Nanobody variants against a Williamsia DUF3263 domain-containing protein

Target, a DUF3263 domain-containing protein from Williamsia (possibly a single domain of it): MTPRIAPADHARLLEFAERWYPFGGGSAEDIFVEFGLTVDAYFERLSDALDADVGGLSPEVHEALQRICNQRLHSA

Starting binder, a 118-residue nanobody: QVQLQESGGGLVQPGGSLRLSCAASGFTLGDYTMSWVRQAPGEGREWVSSIWAGTDDEIYADSVKGRFTIARDNVKNTLYLLMDSLKSDDTAVYYCARPGGSPSGVSWGQGTQVTVSS

Residues are numbered sequentially along each chain, without an antibody scheme. All structures and changes in binding here are computed, not measured.

The site centres on the target's helical residues E29, D30 and F32 to F35, with R12, R19, W20 and the loop residues F23 and G36 around them. In the starting binder, S35 and S50 hydrogen-bond to the backbone of this helix, and the framework residues V37, W47 and W108 cover its hydrophobic side chains. Binder R45 and D57 form salt bridges with target E29 and R12 respectively, and CDR3 reaches across to target R19, W20 and F23. Each variant is built on and compared with the template, meaning the best design so far.

1. If S102P is made in CDR3, the binder is predicted to bind the target better. Serine hydrogen-bonds to the backbone of target R19 and lies against W20 and F23. Proline gives up that bond but rests on all three residues. Its nonpolar ring probably suits the two aromatics and may also stiffen the loop. This variant becomes the template.

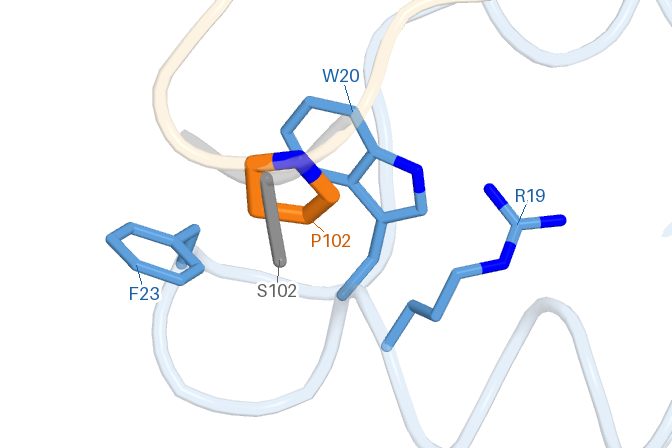
S102P beside target R19, W20 and F23, with the old side chain gray, the new one orange and target residues blue. The close-ups each come from a single predicted structure, whose polar contacts are dashed; the description keeps to bonds found in a majority of the models.

2. It seems from the model that S50Y, placed in the template's CDR2, is unfavorable to binding. Tyrosine reaches target I5 but forfeits serine's hydrogen bond to the E34 backbone. Binder S35, R45 and W47 also lose their packing against target V33, F32 and F35 respectively, which suggests that the ring pushes the helix out of place.

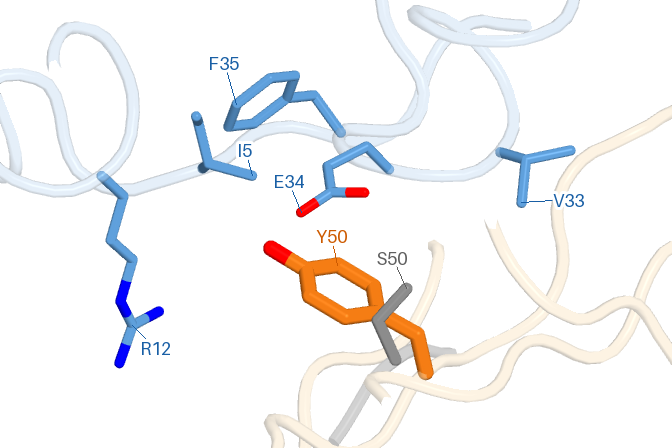
S50Y with target I5, R12, V33, E34 and F35.

3. If P99K were made in CDR3, predicted binding would be compromised. Proline sits against target V33 and E34, whereas lysine brings a positive charge close to target R19. Binder A97 picks up a contact with V33, but binder G100 loses its backbone hydrogen bond to R19. Repulsion and lost packing plausibly both contribute.

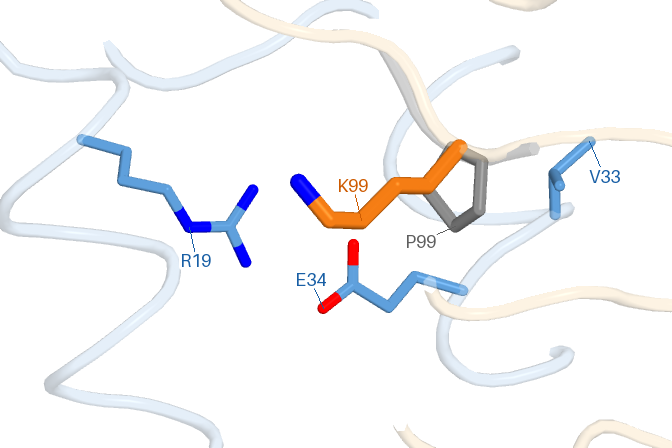
P99K with target R19, V33 and E34.

4. If S50D is made, the binder is expected to bind far worse. The variant cannot be placed reliably on the target, so its contacts are unknown. The serine hydroxyl probably donates its hydrogen bond to a backbone oxygen of target E34. Aspartate cannot do that, and it would put a negative charge beside an acidic helix.

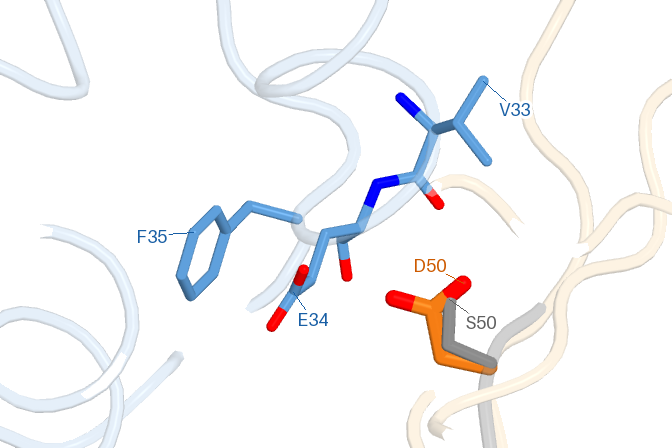
S50D laid onto the template's pose, with target V33, E34 and F35.

5. G100S, placed in the template's CDR3, seems inconsequential for predicted binding. The backbone hydrogen bond to target R19 passes from position 100 to binder G101, and the serine only grazes target W20 and D30. The loop appears to absorb a small side chain by swapping one bond for another. The template keeps glycine.

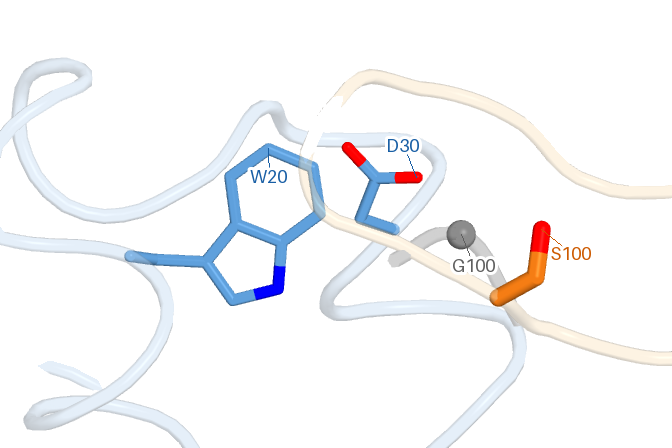
G100S with target W20 and D30.

6. If S35P were made in CDR1, modelled binding would be weakened. Proline still touches target V33 but has no hydroxyl to bond with its backbone. Binder W108 gains a hydrogen bond to target E29, while binder W47 parts from target F35 and the bond from G100 to target R19 disappears. Nonpolar contact alone apparently cannot replace the serine.

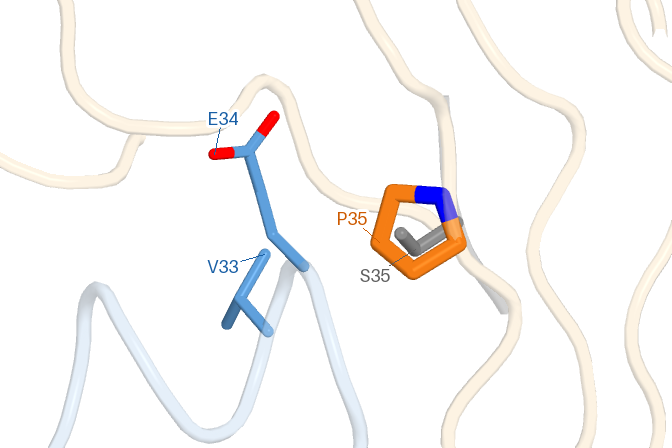
S35P with target V33 and E34.

7. If G100L is made, the binder is predicted to bind worse. Leucine finds no lasting partner, and the backbone bond to target R19 goes without the replacement seen in G100S. Binder I59 gains contact with target F35, while W108 comes away from target E29. The loop may be unable to adjust to a side chain this large.

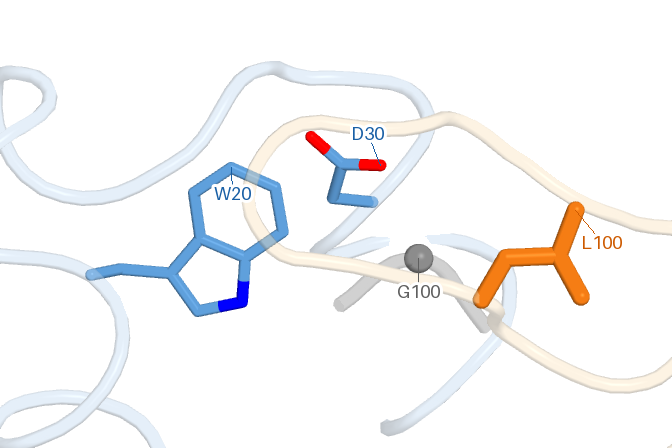
G100L with target W20 and D30.

8. It seems that P103R in CDR3 is unfavorable to computed binding. Proline leans on target F23, whereas arginine makes no consistent contact. Binder P99 loses target V33, and both G100 and P102 lose target R19. New contacts from binder T33, G100 and W108 to target E34, D30 and E29 respectively do not appear to compensate. This proline may help hold the loop in shape.

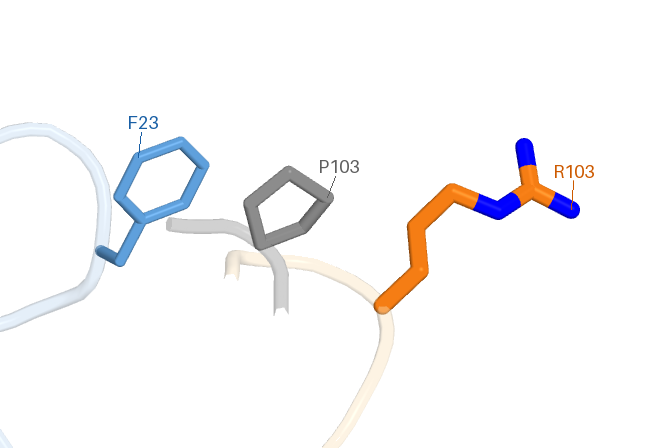
P103R with target F23.

9. If S35R were made, predicted binding would be severely compromised. The model gives no trustworthy arrangement of the complex, so any explanation rests on the template. There, serine lies against target V33 and bonds to its backbone, probably leaving no room for a long, charged side chain.

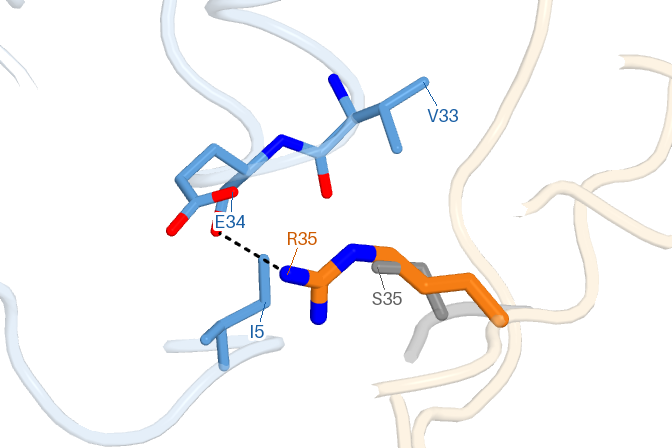
S35R with target I5, V33 and E34.

10. If W52F is made in CDR2, the binder is expected to bind better. Phenylalanine keeps tryptophan's contacts with target R12, E34 and F35. In addition, binder T33 meets target E34, and binder W47 both touches target V33 and hydrogen-bonds to its backbone. The smaller ring may let the helix settle closer. W52F joins S102P in the template.

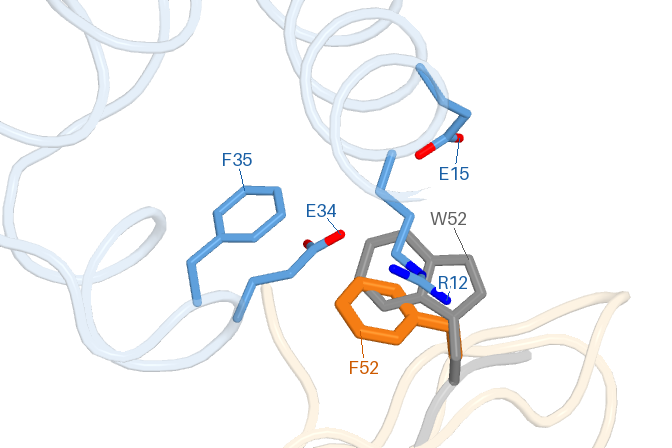
W52F with target R12, E15, E34 and F35.

11. S50Y, placed in the template that now carries F52, seems highly unfavorable to modelled binding. Serine here bonds to the backbone of both target V33 and E34, and with tyrosine no dependable binding mode emerges. A smaller residue at 52 apparently does not free space for a ring at 50.

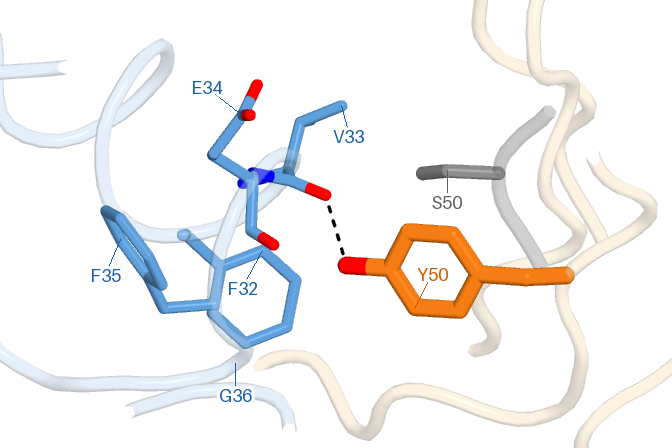
S50Y with target F32, V33, E34, F35 and G36.

12. If I59V were made in CDR2, predicted binding would be essentially untouched. Isoleucine lies against target F35, while the shorter valine only brushes R12. Binder W47 also loses its packing against target V33. Neither lost contact seems to matter much, and the template retains isoleucine.

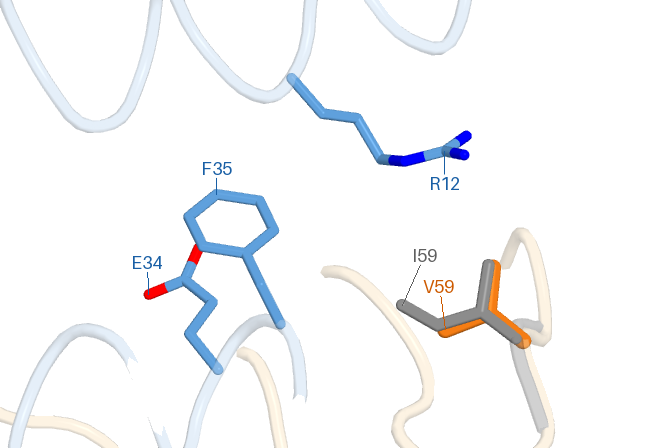
I59V with target R12, E34 and F35.

13. If P102N is made, the binder is predicted to bind worse. Proline spans target R19, W20 and F23, but asparagine keeps only F23. A polar amide is probably a poorer match for this largely aromatic patch, and it leaves the backbone freer to move.

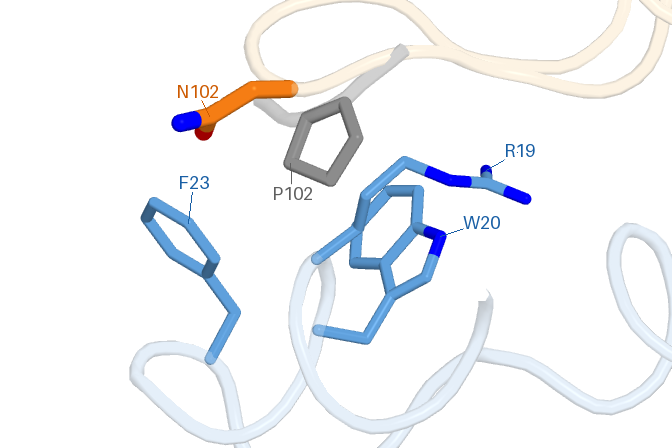
P102N with target R19, W20 and F23.

14. It seems that L29F, placed in the template's CDR1, is favorable to computed binding. Neither leucine nor phenylalanine stays in touch with the target, so the contacts do not explain the gain. An effect on the nanobody's own packing is possible. L29F is carried into the template.

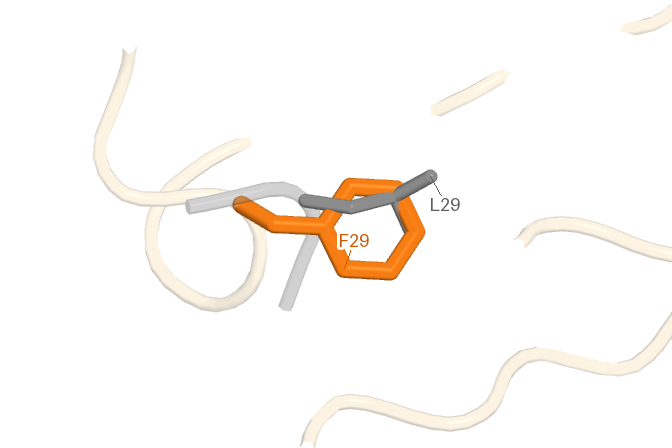
L29F, with no target residue close enough to be drawn.

15. If S35T were made, modelled binding would be greatly compromised. Threonine keeps both the contact with target V33 and the bond to its backbone. However, binder W47 loses its own bond and packing with V33, while W108 gains a bond to target E29. The extra methyl group may crowd a tight junction, though these shifts only partly explain so large a loss.

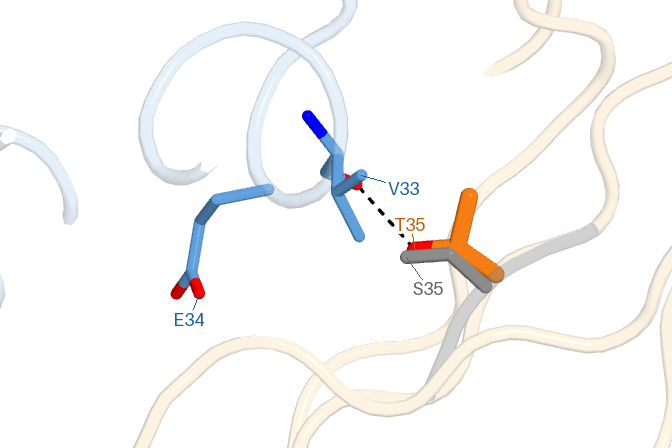
S35T with target V33 and E34.

16. If P102Y is made, the binder is expected to bind worse. Like asparagine, tyrosine holds on to target F23 and loses R19 and W20. That two such different side chains lose the same contacts suggests that proline's compact, rigid shape is what suits this patch.

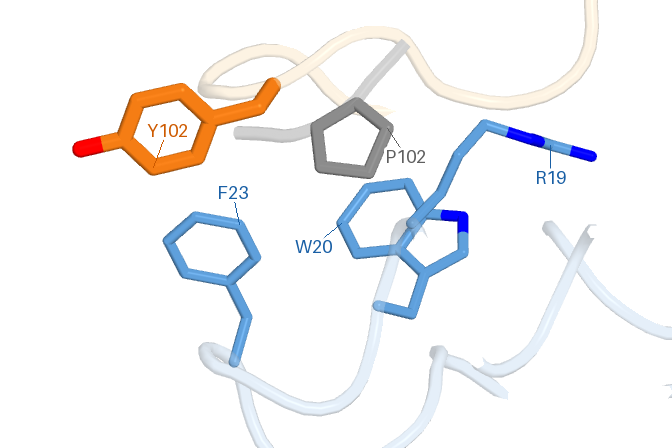
P102Y with target R19, W20 and F23.

The best design overall is L29F+W52F+S102P, which is predicted to bind far better than the start and has a confidently modelled interface.

Its sequence: QVQLQESGGGLVQPGGSLRLSCAASGFTFGDYTMSWVRQAPGEGREWVSSIFAGTDDEIYADSVKGRFTIARDNVKNTLYLLMDSLKSDDTAVYYCARPGGPPSGVSWGQGTQVTVSS

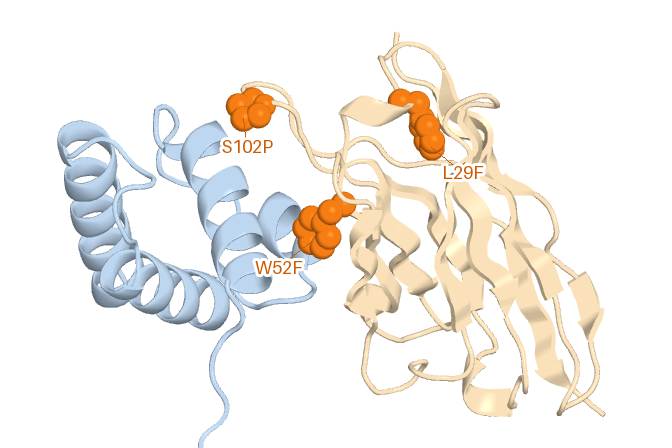
The whole final complex, with the target pale blue, the binder pale orange and the side chains of L29F+W52F+S102P as orange spheres.

The predictions favor a binder that fits closely around target V33 and E34, with serines at binder positions 35 and 50 bonding to the helix backbone. Every replacement tried at these two positions lowers predicted binding, even threonine at 35. Around them, binder V37, W47, V106 and W108 supply hydrophobic contact and R45 and D57 supply salt bridges, though none of these is varied. Phenylalanine is preferred to tryptophan at 52 and, away from the interface, to leucine at 29. Position 59 accepts isoleucine or valine.

In CDR3, the predictions favor proline at 99 against the helix, at 102 against target R19, W20 and F23, and at 103 against F23. Position 100 is best kept small, as glycine or serine, so that the loop backbone can still bond to target R19. The changes to avoid are added bulk or charge at 35 and 50, proline at 35, a large side chain at 100, and trading the CDR3 prolines for basic, polar or bulky residues.